# Substitutions in a Helical Minibinder Against a HigB-Family Toxin

## The target and its site

The target was a bacterial toxin of the HigB family, from a type II toxin-antitoxin system; the chain studied may be one domain of the full protein. Toxins of this family typically cut messenger RNA and are held in check by a partner antitoxin. The binder was a minibinder of 70 residues that met the target through two helices. Every structure and every outcome described here was computed, not measured, so whether any of these designs binds is unknown.

Target sequence: MLHRLSGSDIFSRRIVSRRALRSFVESPKGQKGGAALKAGLDAWYHEVSKANWLSSADIKKRYAHASIVNSQRVVFNIKGNDYRLITAVDFQRGTVWIKWIGTHRDYNDIDAATVEYE

Starting binder sequence: SKEEKMKEFEAIMKDHIQYPKETEEMMSKEAQDLAKKGDLKDAKEVSEELRETLAFMAGQMKAITKIYMQ

Predicted starting complex, target first:
Amino acid sequence: MLHRLSGSDIFSRRIVSRRALRSFVESPKGQKGGAALKAGLDAWYHEVSKANWLSSADIKKRYAHASIVNSQRVVFNIKGNDYRLITAVDFQRGTVWIKWIGTHRDYNDIDAATVEYE
Amino acid sequence: SKEEKMKEFEAIMKDHIQYPKETEEMMSKEAQDLAKKGDLKDAKEVSEELRETLAFMAGQMKAITKIYMQ
């Protein structure tokens, strides 16, 4: 239904939450990523906000190295392979929920399918 | 058909009315919990993001209505 509609408000993405990104950038582990990490997150945020995703296949076209964990959970790489960003993507409603962000090393201990941002 | 289009419109609008209500409940609780912890900067930021998210959803409803009213 929604995929046949056009217009920026229908096909744009609302990312929730900028707080999660800011908090990580300000954290000790995020500070080690410096300007490159912040630039990578800013670029990701702005690109996804304008994205016209109807399915995970569209995500893979732009983010070939993203991991499609299940029908809702997608993991992005930020600053090359250094950081992981776990999201819940609602294609029908056009929302992207940030569930976790951290280093590649810390990601090894995270269940991407179930983690909640707290 | 007109009848099929109207049924599609009503189903879509029902979902887009309920989703903002659920989102507001969740994010309002998140902001309240942060404020109780004394994280007032974060609580304010979540409240601002809630308002922006609700505006986004209202924009979607307007766009959907415009398409079906053509």
């Amino acid at each position: 239904m929604l995929h046949r509609l056009s217009g920026s408000d229908i096909f744009s993405r609302r990312i929730v939450s900028r707080r999660a990104l800011r908090s990580f950038v300000e954290s000790p582990k995020g500070q080690k990523g410096g300007a490159a990490l912040k630039a990578g997150l800013d670029a990701w945020y702005h690109e996804v906000s304008k994205a016209n995703w109807l399915s995970s296949a569209d995500i893979k076209k732009r983010y070939a190295h993203a991991s499609i964990v299940n029908s809702q959970r997608v993991v992005f790489n930020i600053k090359g392979n250094d950081y992981r960003l776990i999201t819940a993507v609602d294609f029908q409603r056009g929302t992207v929920w940030i569930k976790w962000i951290g280093t590649h090393r810390d990601y090894n201990d995270i269940d991407a399918a179930t983690v909640e941002y707290e | 058909s007109k009848e099929e289009k109207m049924k599609e419109f009503e189903a879509i609008m029902k979902d887009h009315i309920q989703y903002p209500k659920e989102t507001e409940e969740m994010m309002s609780k998140e902001a309240q919990d942060l404020a109780k912890k004394g994280d007032l900067k974060d609580a304010k930021e979540v409240s601002e993001e809630l308002r922006e998210t609700l505006a986004f959803m209202a924009g979607q409803m307007k766009a959907i209505t415009k398409i079906y009213m053509q």

The site on the target was rich in arginine. R18, R19 and R22 lay on a helix, R14 on a strand, and R13 and R93 in loops. Between and beside them sat less polar ground: W97 and V16 on strands, L5 on a helix and I10 in a loop. In the starting design, the binder's helix 1 ran past R93, T95, W97 and R19, while its helix 2 followed R22, R19, R18 and R14 before ending near I10 and L5. Each mutant below was compared with the parent sequence, meaning the best design found up to that point.

## H16K and Y19K

The first mutant placed two lysines on helix 1 of the binder, H16K and Y19K. It ranked far lower than the parent sequence, which was kept. H16 had made no steady contact, but Y19 had lain against R93 and T95 of the target and hydrogen-bonded to T95 and W97. The mutant's placement could not be modelled with confidence, so its new contacts are unknown. Exchanging an aromatic ring for a positive charge near R93 probably hurt, though the two substitutions were not separated.

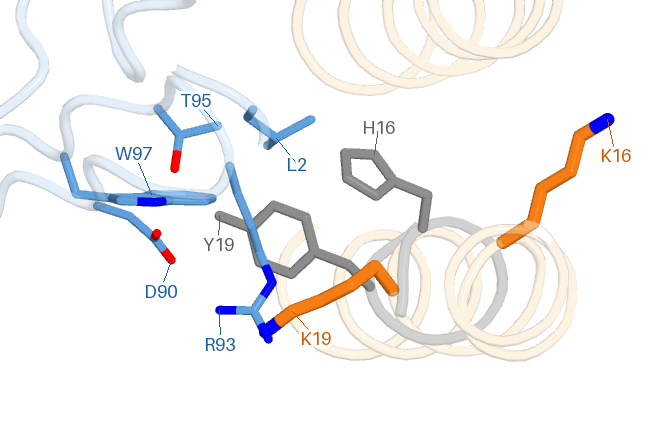
Close-up of H16K and Y19K laid onto the earlier design's pose, with the old side chains gray, the new ones orange, and target residues including R93, T95 and W97 blue. The close-ups each come from a single predicted structure, whose polar contacts are dashed; only those that persist from model to model count as bonds in the text.

## L34Y

The substitution L34Y, near the end of helix 1, was predicted to be harmful, and the parent sequence stayed in place. L34 had rested against R19 of the target. No reliable position emerged for the tyrosine, so what replaced that contact cannot be said. One possible reason is size, since tyrosine is considerably bulkier than leucine.

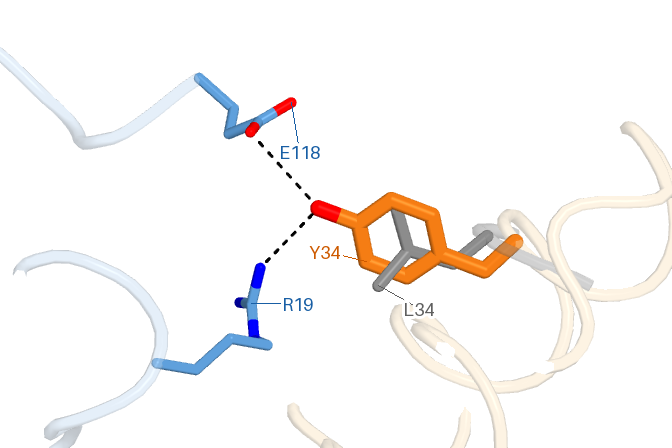
Close-up of L34Y on the binder, with target residues R19 and E118.

## F56K

On helix 2, F56K replaced an aromatic side chain with a charged one. The mutant ranked lower, and F56 was retained. The phenylalanine had covered S12, R13, R14 and G94 of the target. The model of the mutant was too uncertain to show where the lysine went, but a positive charge beside R13 and R14 would be expected to be repelled.

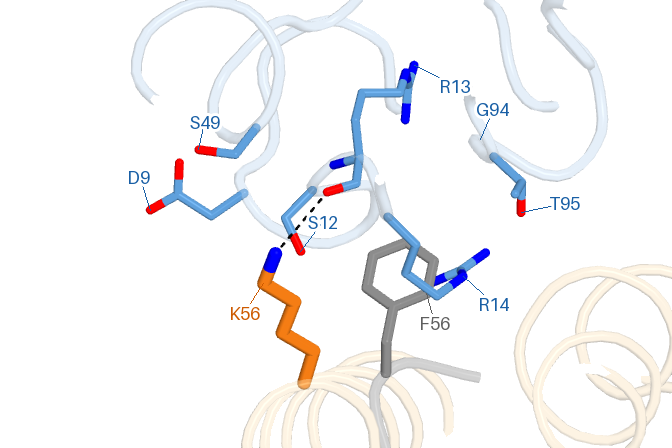
Close-up of F56K on the binder, with target residues including S12, R13, R14 and G94.

## E52K and F56M

The next mutant combined E52K with F56M, both on helix 2. Its predicted affinity decreased sharply, and neither substitution was carried forward. E52 had formed salt bridges with R14 and R18 of the target, and F56 had covered S12, R13, R14 and G94. Here too, the mutant's own contacts could not be assigned. Reversing the charge opposite two arginines is a likely part of the cost, but the share due to methionine remains unknown.

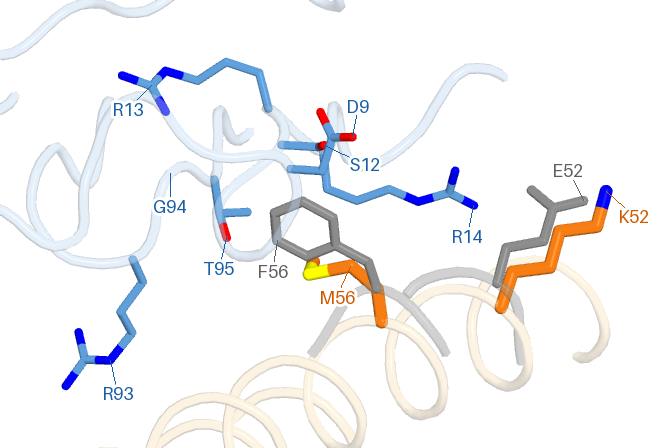
Close-up of E52K and F56M on the binder, with target residues including R13, R14 and G94.

## F56W

F56W exchanged one aromatic residue for a larger one. It ranked higher than the parent sequence and became the new parent. W56 kept its contact with R14 and G94 of the target, reached T95, and gained a hydrogen bond to S12, while contact with R13 was lost. Elsewhere, I67 of the binder came to rest on I10, whereas E8 lost its contact with M1 and E49 its salt bridge with R18. The gain plausibly reflects tryptophan's ability to offer both a broad aromatic surface and a hydrogen bond.

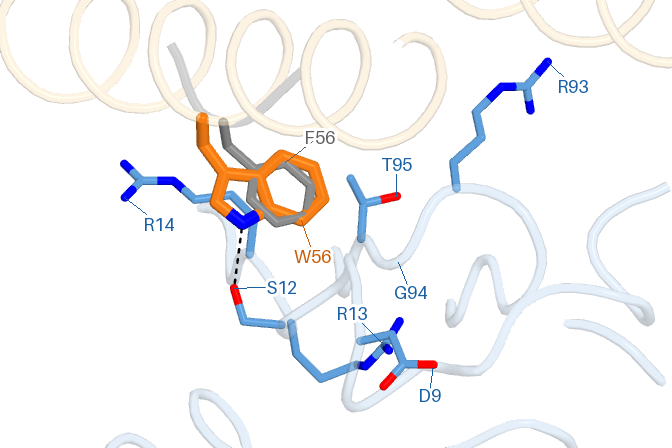
Close-up of F56W on the binder, with target residues including S12, R14, G94 and T95.

## E49A and E52Y

Two neighboring acids on helix 2 were replaced together in the mutant E49A, E52Y. It was predicted to be strongly harmful, and both glutamates were kept. E49 had hydrogen-bonded through its backbone to R14 of the target and through its side chain to the backbone of R18, while also touching S17 and R18. E52 had held salt bridges with R14 and R18. The mutant gave no dependable model. Removing two negative charges at once from an arginine-rich surface is the simplest explanation, but the result does not say which one mattered more.

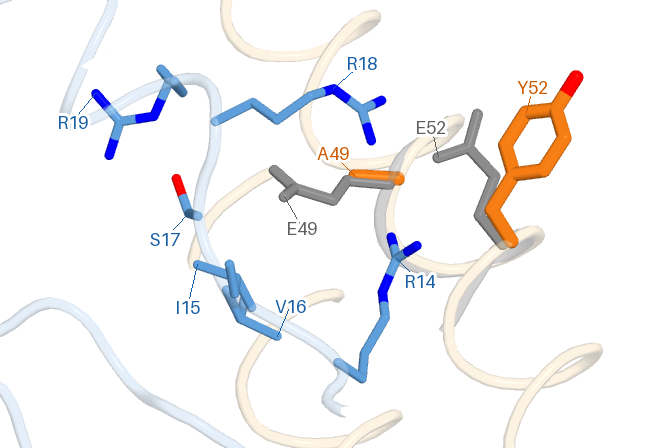
Close-up of E49A and E52Y laid onto the earlier design's pose, with target residues including R14, S17 and R18.

## E30H and W56Y

One substitution on each helix, E30H and W56Y, made up the following mutant. It ranked far lower, so the parent sequence with W56 was unchanged. E30 had formed a salt bridge with R19 of the target, while W56 had hydrogen-bonded to S12 and covered R14, G94 and T95. How the mutant sat on the target could not be settled. Tyrosine is aromatic but smaller than tryptophan, which may have cost surface contact; the loss of E30 could equally have contributed.

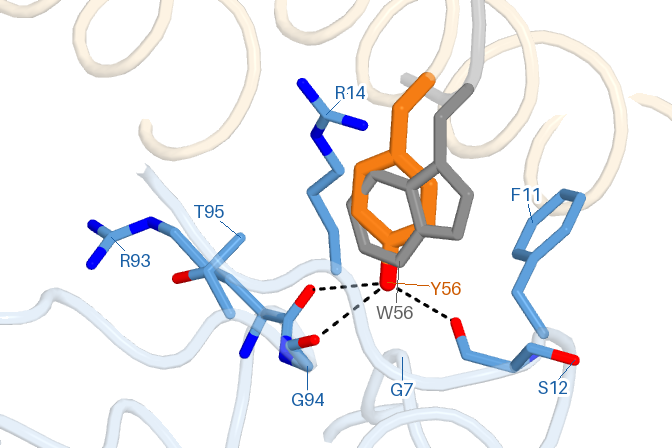
Close-up of W56Y on the binder, with target residues including S12, R14, G94 and T95.

## H16R and M26V

H16R and M26V, both on helix 1, were predicted to be helpful as a pair, and both entered the parent sequence. R16 gained a hydrogen bond to the backbone of Q92 on the target, where histidine had made no steady contact. V26, by contrast, lost the contact that methionine had made with W97. Farther along, I64 of the binder now met L5. Arginine's longer, polar side chain offers a reasonable explanation for the new hydrogen bond, but the pair was never split, so the improvement cannot be assigned to either residue.

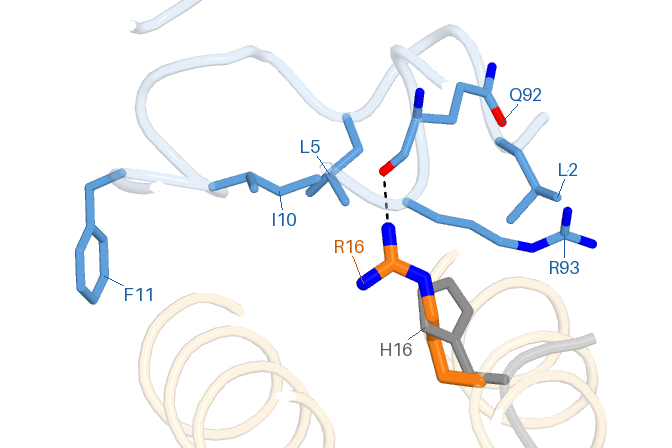
Close-up of H16R on the binder, with target residues including Q92 and R93.

## E49D

E49D shortened an acidic side chain on helix 2 while keeping its charge. Predicted affinity increased, and D49 was carried forward. The glutamate had hydrogen-bonded through its backbone to R14 of the target and through its side chain to the backbone of R18, with a further contact to S17. The aspartate kept both hydrogen bonds, exchanged S17 for R18, and added salt bridges with R14 and R18. As the only substitution in this mutant, it can be credited with the predicted gain; the shorter acid appears to suit this spot better.

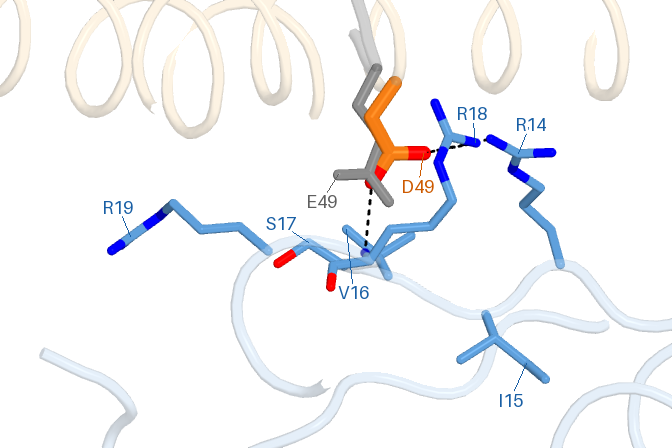
Close-up of E49D on the binder, with target residues including R14, S17 and R18.

## I12M and E45W

The mutant I12M, E45W altered one residue on each helix. It was predicted to be severely harmful and was set aside. M12 moved from L5 of the target to L2. W45 still lay against R19 and R22 but could no longer form the salt bridge that E45 had made with R22. D49 also lost its side-chain contacts with R18, although D42 gained a salt bridge with R19, Q60 a hydrogen bond to the backbone of R93, and I67 a contact with L5. Losing negative charge among the arginines probably outweighed these gains, but the part played by M12 is unresolved.

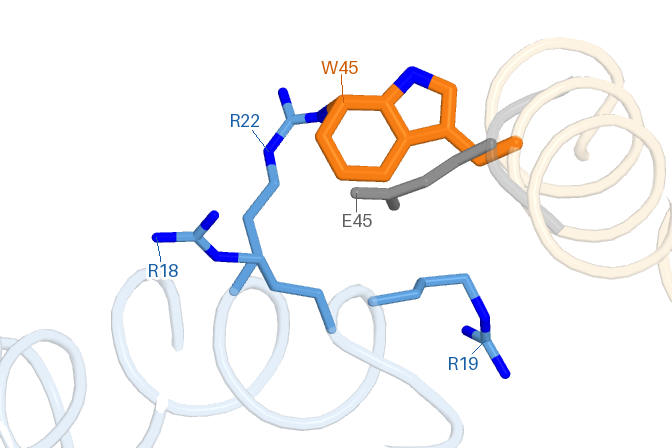
Close-up of E45W on the binder, with target residues R18, R19 and R22.

## D15A and E45S

D15A and E45S removed an acid from each helix. The mutant ranked far lower than the parent sequence, which remained in use. D15 had formed a salt bridge with R93 of the target, and A15 made no steady contact. S45 hydrogen-bonded to R19 through both backbone and side chain, but the salt bridge with R22 was gone. The whole binder also shifted: Y19 lost its contacts with T95 and R16 its hydrogen bond to Q92, while E22 and D49 formed new salt bridges with R93 and R19. The two lost charge pairs offer a plausible cause, though not one that can be divided between the positions.

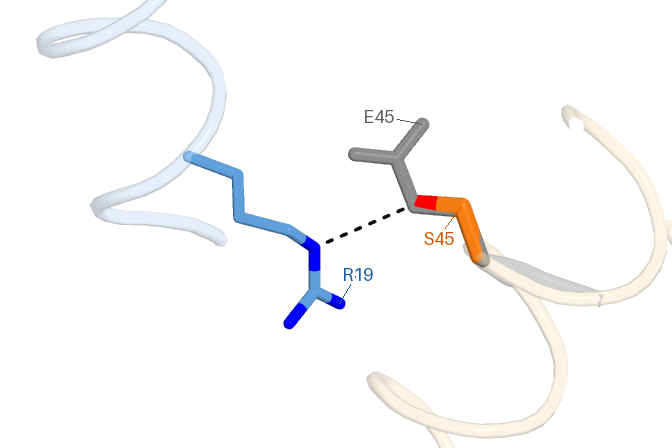
Close-up of E45S, with the old binder laid onto the new pose and target residue R19.

## P20A and A63K

P20A on helix 1 was combined with A63K on helix 2. This mutant ranked higher, and both substitutions joined the parent sequence. Neither P20 nor A20 touched the target steadily. At position 63, alanine had met F11 of the target, whereas lysine lay along I10. I67 gained a contact with I10, R16 moved against R93 despite their like charges, and I12 lost L5. The long hydrocarbon part of lysine may explain its contact with I10, but the contacts do not show which substitution produced the improvement.

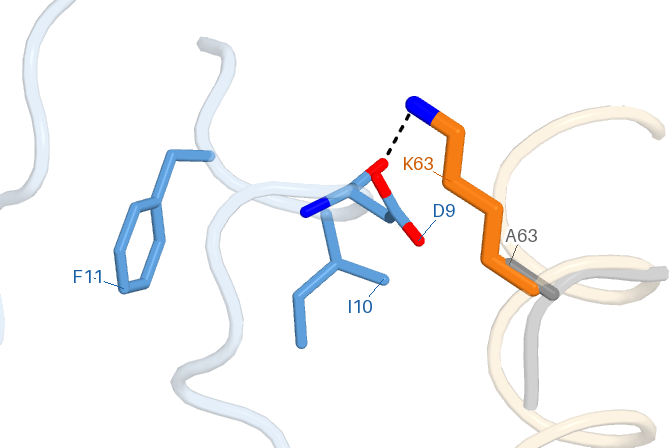
Close-up of A63K on the binder, with target residues D9, I10 and F11.

## L34D

Position 34 was revisited with L34D, which put an acid where a leucine had been. The change was predicted to be harmless, ranking about level with the parent sequence, and was not adopted. D34 replaced leucine's contact with R19 of the target by a salt bridge to the same residue. I12, V26 and K41 also gained contacts with L5, W97 and R22. An acid is a natural partner for R19, but the new contacts brought no clear predicted benefit.

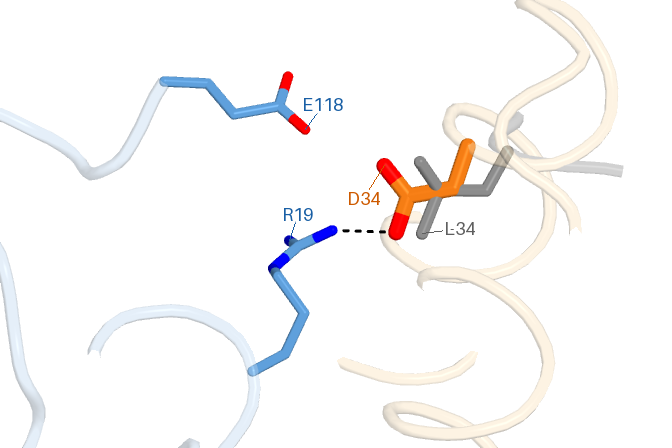
Close-up of L34D on the binder, with target residues R19 and E118.

## Q60I

Q60I exchanged a polar residue on helix 2 for a greasy one. It made essentially no difference to the ranking, and Q60 was kept. Both side chains came only marginally close to I10 and S12 of the target. R16 lost its contact with R93, and I67 its contact with I10. A position so lightly engaged would be expected to tolerate a change of polarity.

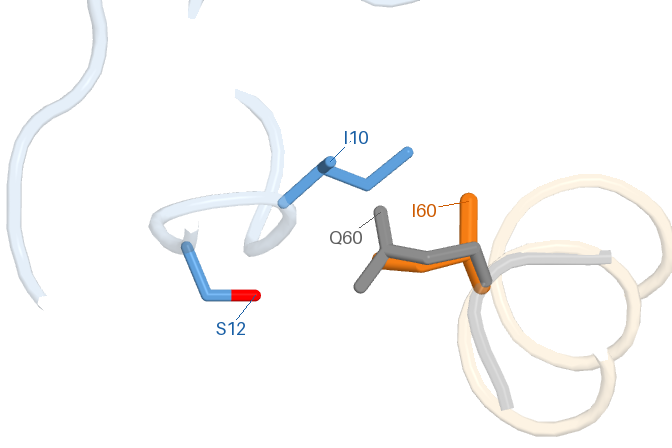
Close-up of Q60I on the binder, with target residues I10 and S12.

## E8D and E52Q

The mutant E8D, E52Q shortened one acid on helix 1 and neutralized another on helix 2. It ranked on a par with the parent sequence, which was left unaltered. E8 had only grazed R4 of the target, and D8 lost even that. Q52 kept a slight contact with R14 but gave up the salt bridges with R14 and R18, and D49 lost its salt bridge with R18 as well. The contacts do not explain why so many lost charge pairs carried no clear predicted cost.

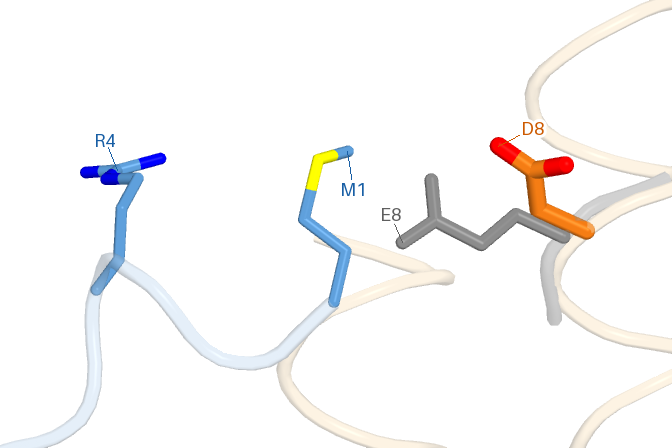
Close-up of E8D on the binder, with target residues M1 and R4.

## E45Q and V46D

Adjacent residues on helix 2 changed in E45Q, V46D, which removed one negative charge and added another. The pair was predicted to be neutral and was not carried forward. Q45 still rested on R19 and R22 of the target, with a hydrogen bond to R22 in place of the salt bridge. D46 kept valine's contact with R19 and added a salt bridge. Against this, E30 lost its salt bridge with R19 and D49 its side-chain contacts with R18. The new acid at 46 may have offset the one lost at 45.

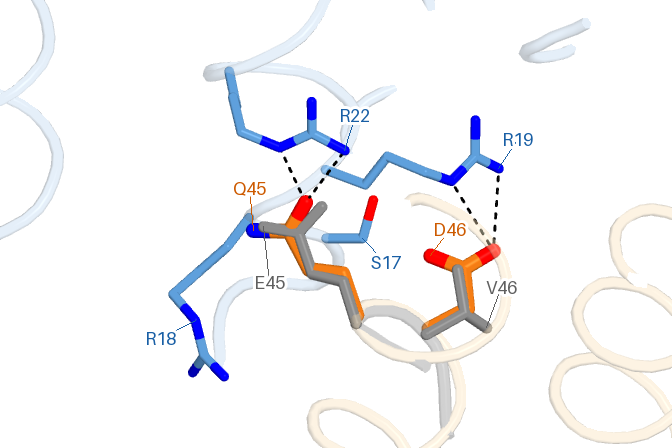
Close-up of E45Q and V46D on the binder, with target residues S17, R18, R19 and R22.

## K5D and L34D

L34D returned alongside K5D, giving two new acids on helix 1. Predicted affinity was practically unchanged, and the parent sequence stood. K5 had made only a glancing contact with R4 of the target, while D5 formed a salt bridge with it. D34 again paired with R19. However, K63 and I67 both lost their contacts with I10. The opposite charges fit together well, yet gains and losses may simply have balanced.

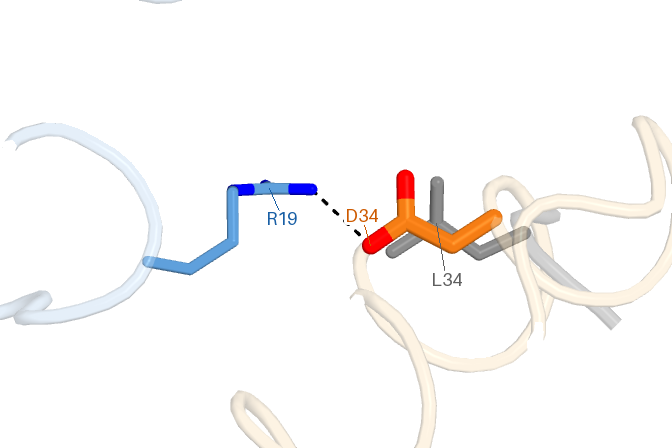
Close-up of L34D on the binder, with target residue R19.

## I64Y

I64Y introduced a larger, aromatic side chain near the end of helix 2. The mutant ranked about the same as the parent sequence, and I64 was retained. The isoleucine had rested on L5 of the target; the tyrosine left it and made only faint contact with I10 and Q92. Other nearby hydrophobic residues may have made this single contact dispensable.

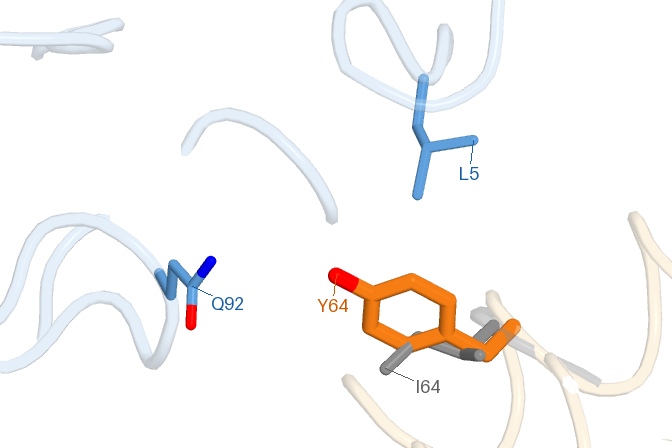
Close-up of I64Y on the binder, with target residues L5 and Q92.

## Y19E and E30M

Y19E and E30M, both on helix 1, formed the last mutant. It was predicted to be markedly harmful, leaving the parent sequence as it was. E19 kept a contact with R93 of the target and a hydrogen bond to T95, but lost the tyrosine's packing against T95 and its hydrogen bond to W97. M30 made no steady contact, ending the salt bridge with R19, although D42 formed one there instead. Loss of the aromatic ring at 19 is a plausible cause, but the two substitutions were not tested apart.

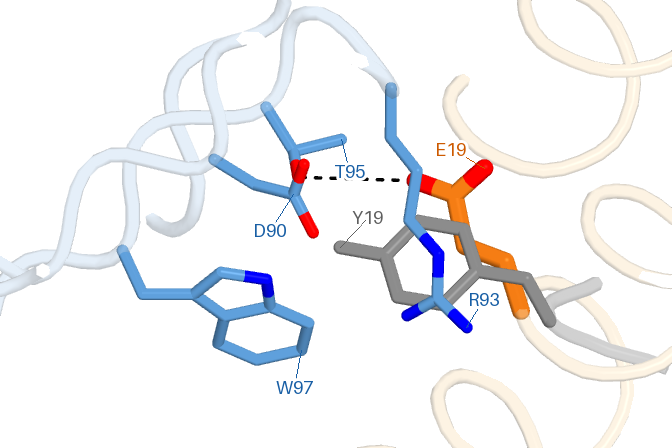
Close-up of Y19E on the binder, with target residues D90, R93, T95 and W97.

## The final sequence

The best design overall was the parent sequence established by P20A and A63K. It carried H16R, P20A, M26V, E49D, F56W and A63K, and ranked far higher than the starting design. Its interface was modelled with confidence, but its binding remains a prediction.

Final binder sequence: SKEEKMKEFEAIMKDRIQYAKETEEVMSKEAQDLAKKGDLKDAKEVSEDLRETLAWMAGQMKKITKIYMQ

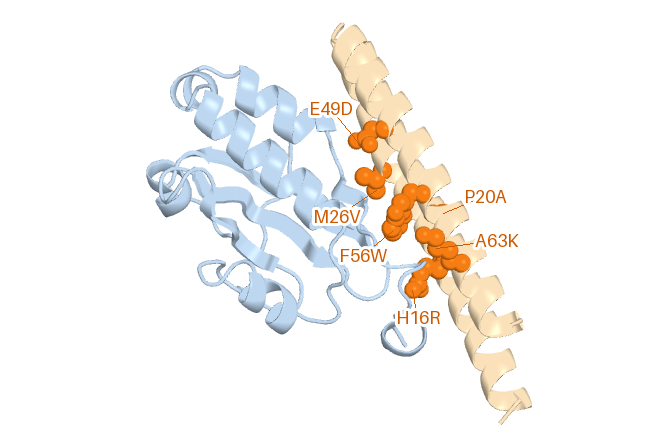
The whole final complex, with the target pale blue, the binder pale orange, and the side chains that differ from the start shown as orange spheres.

## What this target wants from a binder

The predictions favor an acidic face on helix 2 to meet the target's arginines. In the final model, D42, E45, D49 and E52 paired with R22, R18 and R14, while D15 and E30 on helix 1 paired with R93 and R19. Position 49 gave the clearest lesson, because aspartate alone outranked glutamate. The other acids were less clear-cut. Mutants that lost them often ranked far lower, but always with a second substitution, and glutamine was tolerated at 45 beside V46D and at 52 beside E8D. The predictions therefore favor keeping the overall negative charge rather than treating every salt bridge as essential.

Position 56 favored a large aromatic side chain. Tryptophan alone improved on phenylalanine, lysine alone was harmful, and methionine and tyrosine appeared only in paired mutants that ranked far lower. Y19 also seems worth keeping for its contacts with R93, T95 and W97, although lysine and glutamate there were each tested with a partner.

Near I10 and L5, the final model used K63, I64, I67 and Y68, mostly for hydrophobic contact. This end looked more forgiving, since I64Y was neutral. Position 34 accepted leucine or aspartate but not tyrosine, and position 60 accepted glutamine or isoleucine.

The predictions advise against placing positive charge at 56 and against stripping several acids from the arginine-facing surface. Positive charge was not excluded everywhere, however: R16 and K63 both belonged to improved pairs, though neither was shown to be responsible on its own.